A helical surface made largely of alanine, leucine and proline offers a binder few side chains to hydrogen-bond with, so recognition has to draw on nonpolar fit, the backbone and whatever polar groups lie nearby. That is the problem at this site on a VapC family toxin from a type II toxin-antitoxin system of Verrucomicrobiaceae, and the binder is a nanobody. Every structure and every effect on binding described here is a computer prediction, with nothing measured.

The target sequence: MSVCADTGFIVKLYLKEANSPQALALLASLSPPIFVTTWHVLEVSNAIQRAVFVGGITPAQASQLLSIFDSDLRNGVFNLVEIDHDAVLELARRLTLNHTPVIGTRSLDVLHVASAIELEATDFVSFDQRQRDAAKAEGLNILP

The starting nanobody: EVQLVESGGGLVQAGGSLRLSCVASGITNVGNAAAWYRQPPGNERDWVATIVDDETFYADSVKGRFTVSRDNAKNTLYLQMNSLEPEDTATYYCWDFKHRIWGQGTLVTVSS

Co-folded model of the target and the binder:
Amino acid sequence: MSVCADTGFIVKLYLKEANSPQALALLASLSPPIFVTTWHVLEVSNAIQRAVFVGGITPAQASQLLSIFDSDLRNGVFNLVEIDHDAVLELARRLTLNHTPVIGTRSLDVLHVASAIELEATDFVSFDQRQRDAAKAEGLNILP
Amino acid sequence: EVQLVESGGGLVQAGGSLRLSCVASGITNVGNAAAWYRQPPGNERDWVATIVDDETFYADSVKGRFTVSRDNAKNTLYLQMNSLEPEDTATYYCWDFKHRIWGQGTLVTVSS
């Protein structure tokens, strides 16, 4: 079983959101670790810093969360993997042509689904209905 | 330094019950998120149950038989295990999501 996720799932593990309890429980139930890419590293870091901008956390809290995230990457909480960026972008374009007119997926939505396909994932974790629909249409099992 | 200590394991007959405890020591905000895992002999560690705030989640194999709970005043996580089966034989570990730490484990043996 190879599992990929969108960034929204990973963010819920660090920033408290409505589905954070479900996200933590799902992460706990999965083995081996979820694949993440440098796209996820950028987007998670950005989301934590943006929480400072909107006043949801302090800069000190953000620094602590970023340190925990960096530690989780080093300690194998996630499986940080290399991807063929050009191949992923080419596939993402095909996904946009096929799915965006019907589902309304955005660029990063199809990018994460394309990355999962390129990594030969079997399962895709998302709470975002658009990404769930696109991933399901591409034959991925959807979690939760 | 934060430490987790599991206790309450032992030998029990199939159909029996045990309550495991996991006590956090040291300076901790006992996290709102904690979990139980188990490692059967010769196998990898498996997820058993998670508690986040007041919400609980269970592996299918234990749902209806096990109950996770927490006493924040005592910094203690509990696992009530009922209707035990030989397949529940394992070393049980607690995990604290906030501090990313494991306990030392407590052995549960369920005999036929």

Residues are numbered sequentially along each chain, without an antibody scheme. In the starting model, the nanobody's framework residues Tyr37 and Trp47 cover target Ala28, and Tyr37 hydrogen-bonds to its backbone. Thr50, Val52, Glu55 and Phe57 of CDR2 lie along the target helix from Pro21 to Ala25, while Phe97 of CDR3 rests on target Leu24 and Ala28. Salt bridges join binder Asp53 to target Lys16 and binder Arg100 to target Asp72. Each round makes mutations in the reference, the best nanobody so far, and is judged against it.

Round 1 changes aspartate 53 to isoleucine and phenylalanine 57 to tyrosine, and the variant is far inferior by the score. In the reference, Asp53 pairs with target Lys16 and Phe57 covers target Pro21, Gln22 and Ala25. The variant has no reliable placement on the target. Losing the charge pair is a plausible cause, though the added hydroxyl may also contribute.

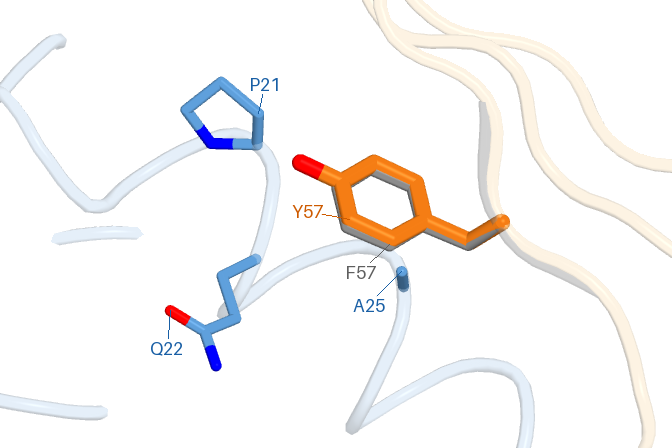
Phenylalanine 57 to tyrosine, overlaid on the reference pose near target Pro21, Gln22 and Ala25, with the old side chain gray, the new one orange and target residues blue. In every panel, a dashed line is a polar contact in that particular model; the discussion ignores those that don't recur across predictions.

Round 2 mutates alanine 33 to isoleucine, which proves greatly inferior by the score. This CDR1 alanine only grazes target Leu24, and with isoleucine the model no longer settles on a binding arrangement. There may be too little room for a branched side chain here.

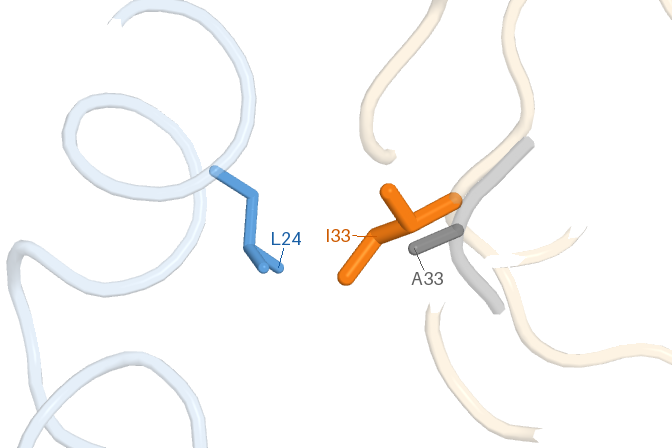
Alanine 33 to isoleucine, beside target Leu24.

Round 3 combines valine 52 to tryptophan with arginine 100 to valine. By the score, the pair is much inferior. Val52 sits against target Pro21 and Leu24 in the reference, and Arg100 bridges to target Asp72, whereas the variant's position is uncertain. Crowding by the indole, loss of the charge, or both could be responsible.

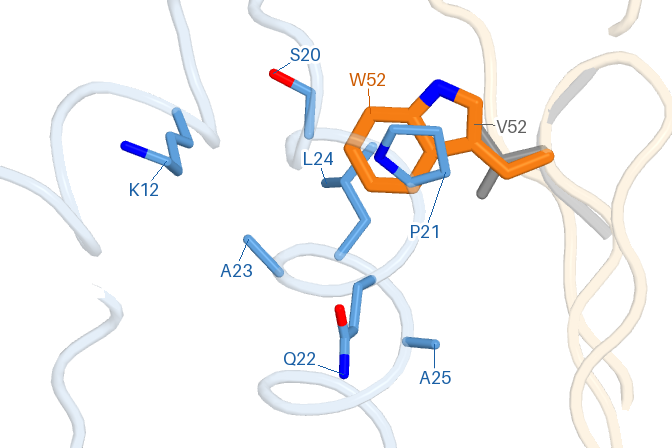
Valine 52 to tryptophan, laid onto the reference pose by target Pro21, Leu24 and their neighbours.

In round 4, valine 52 to alanine and phenylalanine 97 to arginine give a design that is far inferior by the score. Both original side chains touch target Leu24, and no dependable complex emerges without them. Shrinking one and charging the other probably leaves that leucine poorly covered.

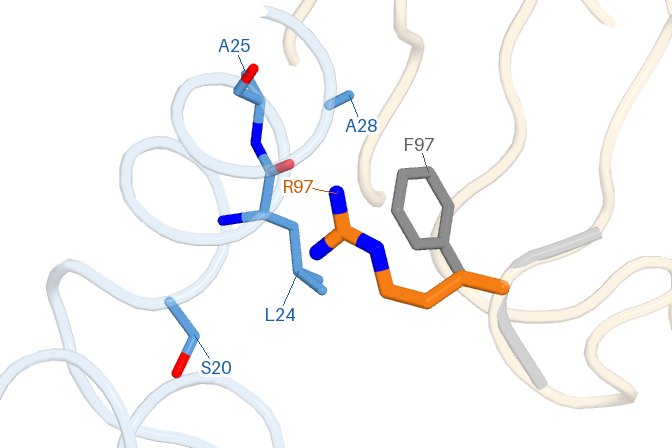
Phenylalanine 97 to arginine, overlaid on the reference pose near target Leu24, Ala25 and Ala28.

Round 5 tests aspartate 53 to leucine alone, and the score marks it as sharply inferior. Leucine resembles aspartate in shape but cannot form the salt bridge to target Lys16, and the docking becomes uncertain. With nothing else changed, this suggests that the carboxylate helps hold the nanobody in place.

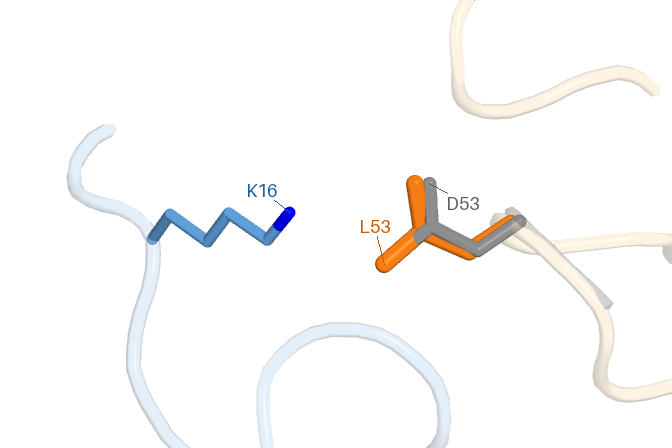
Aspartate 53 to leucine, set in the reference pose beside target Lys16.

Round 6 brings phenylalanine 97 to tyrosine and arginine 100 to isoleucine, with a far inferior result by the score. A hydroxyl joins the ring that lay on target Leu24 and Ala28, and target Asp72 loses its partner. The variant cannot be placed with confidence, and the two effects cannot be separated.

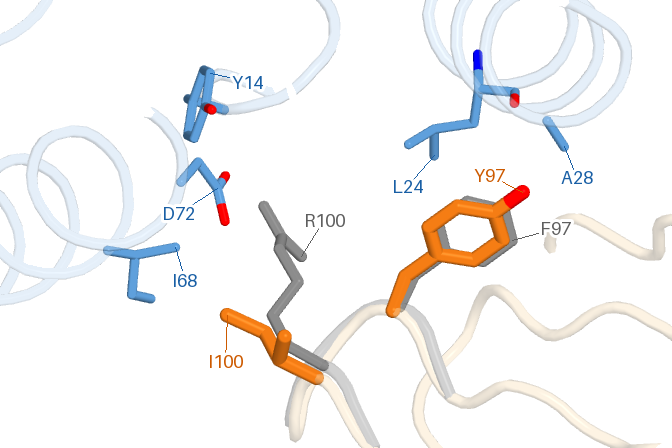
Arginine 100 to isoleucine and phenylalanine 97 to tyrosine, overlaid on the reference pose near target Leu24, Ala28 and Asp72.

The mutations of round 7, aspartate 53 to serine and phenylalanine 97 to glutamine, are together greatly inferior by the score. Serine lacks the charge that paired with target Lys16, and glutamine puts an amide where a ring met target Leu24 and Ala28. Either might explain why no clear binding mode remains.

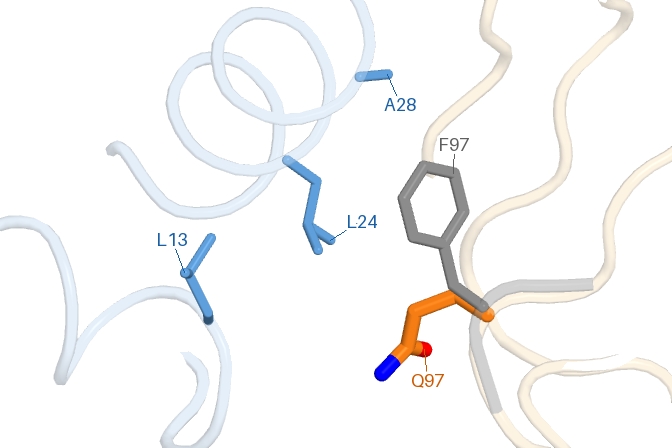
Phenylalanine 97 to glutamine, laid onto the reference pose by target Leu13, Leu24 and Ala28.

Round 8 takes phenylalanine 97 to leucine and arginine 100 to glutamine. The variant is much inferior by the score, so the starting design is still the reference. Leucine offers target Leu24 and Ala28 less surface than the ring does, and glutamine cannot form a salt bridge with target Asp72. These remain inferences, since the new complex is too uncertain to inspect.

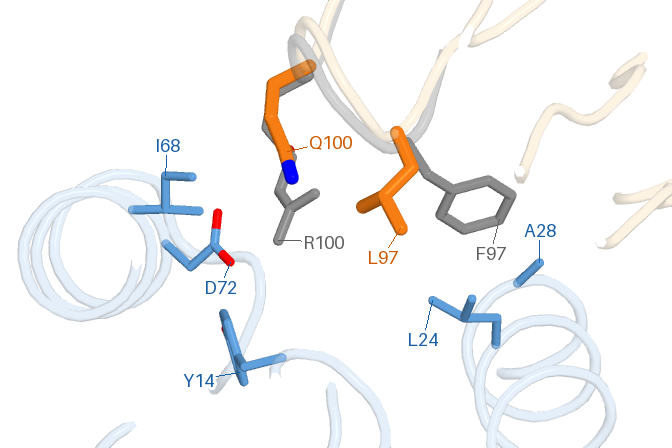
Arginine 100 to glutamine and phenylalanine 97 to leucine, set in the reference pose near target Leu24, Ala28 and Asp72.

Round 9 pairs glutamate 55 to valine with phenylalanine 97 to tryptophan, and the design is superior by the score. Where Phe97 touched target Leu24 and Ala28, Trp97 lies against target Leu24, Leu27 and Val77. Val55 only brushes target Pro21, which the glutamate contacted more fully. The indole's reach across a wider hydrophobic patch is an appealing explanation, but neither mutation is tested alone. Both pass into the new reference.

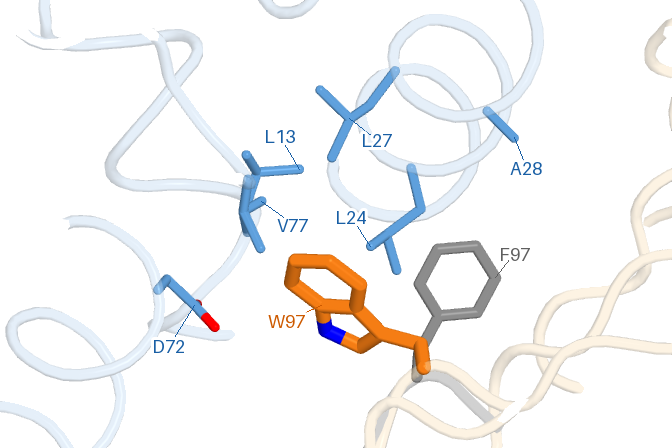
Phenylalanine 97 to tryptophan, among target Leu24, Leu27, Ala28 and Val77.

Round 10 changes valine 52 to leucine and aspartate 53 to asparagine. By the score it is far inferior to the new reference. Leucine lengthens the side chain that fitted against target Pro21 and Leu24, while asparagine keeps the shape of Asp53 without the charge that attracts target Lys16. The model finds no convincing placement, which fits round 5, although crowding at position 52 could also matter.

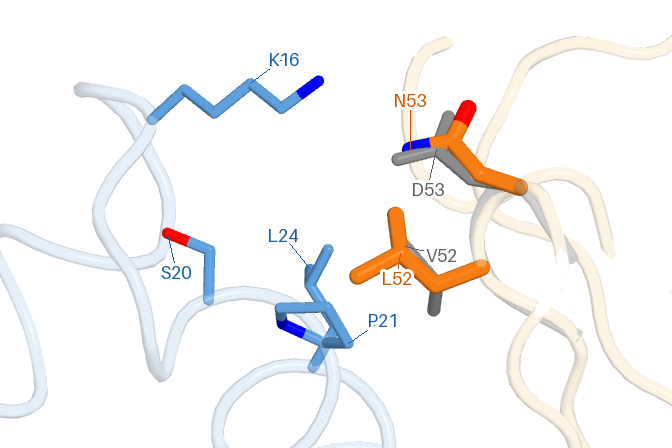
Valine 52 to leucine and aspartate 53 to asparagine, overlaid on the reference pose near target Lys16, Pro21 and Leu24.

In round 11, alanine 34 to isoleucine is superior by the score and joins the reference. Neither side chain makes a lasting contact with the target, so the contacts do not explain the gain. An effect on the nanobody's own packing around CDR1 is possible.

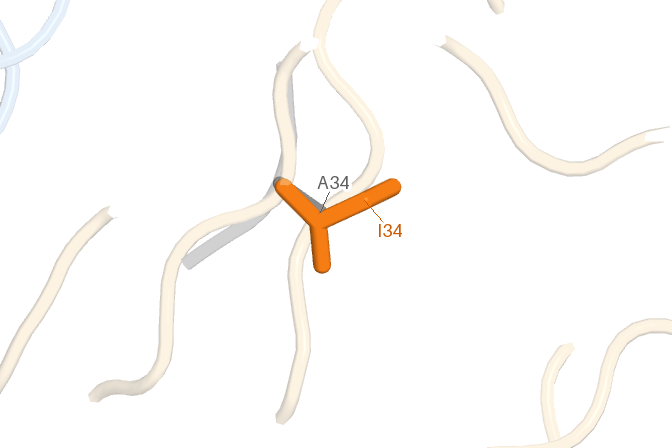
Alanine 34 to isoleucine, with no target residue near enough to draw.

Round 12 introduces alanine 35 to valine and lysine 98 to glutamine, and the score rates the pair superior. Ala35 scarcely reached target Ala28, whereas Val35 presses on both Leu24 and Ala28. Nearby, binder Thr50 gains contact with target Leu24 as binder Val52 loses it, and binder Val55 settles onto target Pro21. Position 98 has no persistent target contact before or after. Valine may be filling a small gap, though the removal of a charge could contribute too. Both mutations are carried forward.

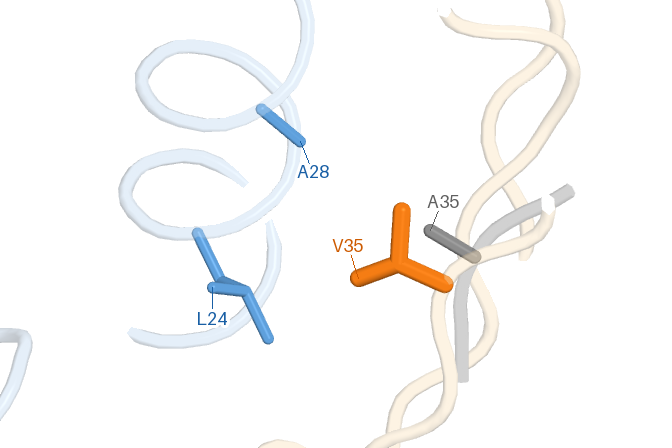
Alanine 35 to valine, beside target Leu24 and Ala28.

Round 13 mutates tryptophan 97 to isoleucine, giving a design far inferior by the score. Isoleucine still meets target Leu24 but loses Leu27 and Val77, and CDR2's contact with that same Leu24 shifts from Thr50 back to Val52. Hydrophobicity alone seems insufficient at position 97, where the size of the indole appears necessary to span the patch. Trp97 stays.

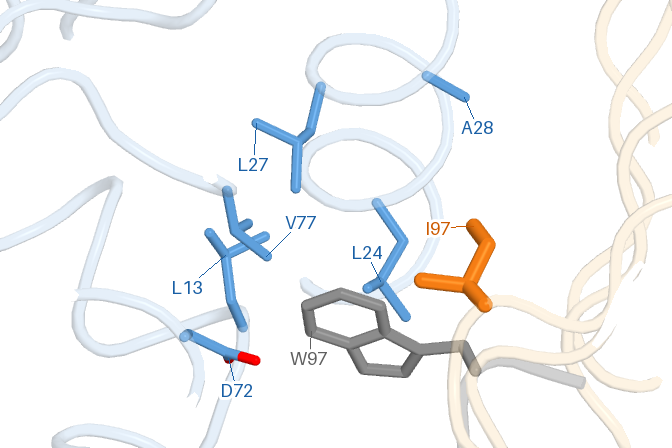
Tryptophan 97 to isoleucine, among target Leu24, Leu27, Ala28 and Val77.

Round 14 makes the mutations threonine 50 to phenylalanine and aspartate 53 to glutamate. The outcome is greatly inferior by the score. Thr50 lies against target Leu24 and Ala25, where a phenyl ring may not fit. Glutamate preserves the charge facing target Lys16 but holds it on a longer chain. With no trustworthy model of the complex, whether glutamate alone would be tolerated stays open.

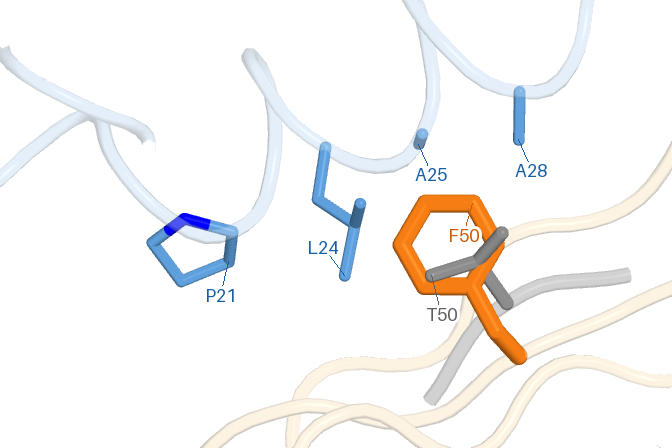
Threonine 50 to phenylalanine, laid onto the reference pose by target Pro21, Leu24, Ala25 and Ala28.

With phenylalanine 57 to glutamine, round 15 is inferior by the score, and the reference stands. Gln57 retains target Ala25 but gives up Pro21 and Gln22, and the hydrogen bond from binder Tyr37 to the backbone of target Ala28 also disappears. A flat ring probably covers this turn of helix better than a flexible amide does, and may steady the neighbouring contacts.

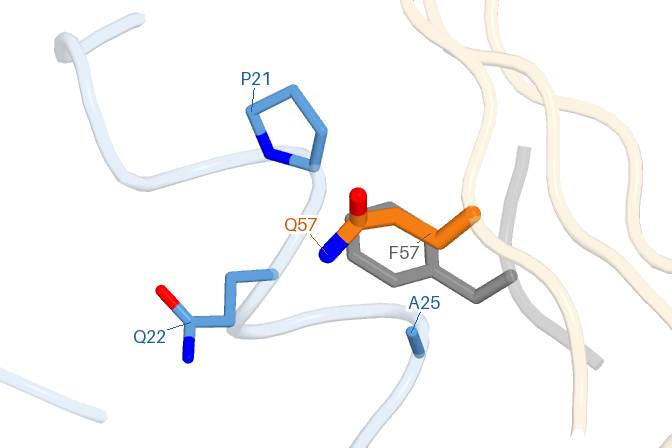
Phenylalanine 57 to glutamine, beside target Pro21, Gln22 and Ala25.

Round 16 changes threonine 50 to aspartate, which the score finds far inferior. Threonine contacts target Leu24 and Ala25, while the aspartate variant has no well-defined position on the target. Burying a carboxylate against these nonpolar residues would likely strip it of water without supplying a countercharge.

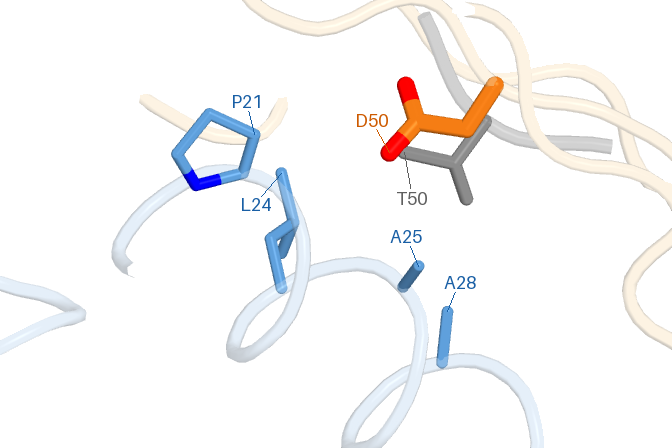
Threonine 50 to aspartate, overlaid on the reference pose near target Pro21, Leu24, Ala25 and Ala28.

The best design overall is the reference set in round 12. It carries alanine 34 to isoleucine, alanine 35 to valine, glutamate 55 to valine, phenylalanine 97 to tryptophan and lysine 98 to glutamine. It is far superior to the starting nanobody by the score, and its interface is predicted with confidence.

Its sequence: EVQLVESGGGLVQAGGSLRLSCVASGITNVGNAIVWYRQPPGNERDWVATIVDDVTFYADSVKGRFTVSRDNAKNTLYLQMNSLEPEDTATYYCWDWQHRIWGQGTLVTVSS

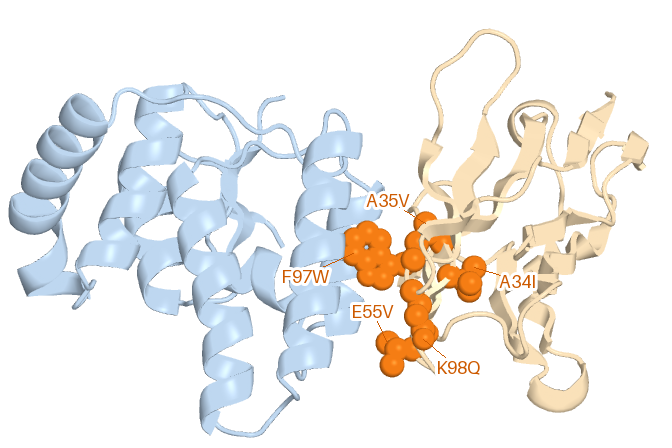
The whole final complex, with the target pale blue, the binder pale orange and the side chains that differ from the start as orange spheres.

For this target, the predictions favor close nonpolar coverage of the helix from Pro21 to Ser29, flanked by complementary charges. On the binder, that means tryptophan at 97 to span target Leu24, Leu27 and Val77, and phenylalanine at 57 over target Pro21, Gln22 and Ala25. Compact side chains, Val35, Thr50, Val52 and Val55, fill in along the helix. Framework Tyr37 and Trp47 cover target Ala28, although neither is tested by mutation. Binder Ile34 is favored for reasons the contacts do not show, while the separate contributions of Val35, Val55 and Gln98 are unknown.

The predictions also favor keeping binder Asp53 opposite target Lys16 and binder Arg100 opposite target Asp72. The evidence is firmer for Asp53, because Arg100 is only ever changed alongside another residue. They argue against trading these charges for neutral side chains, placing a carboxylate at binder position 50, putting a bulky branched residue at 33, or replacing the rings at 57 and 97 with smaller side chains. Large rings at 50 and 52 also look unpromising, though that rests on paired mutations alone.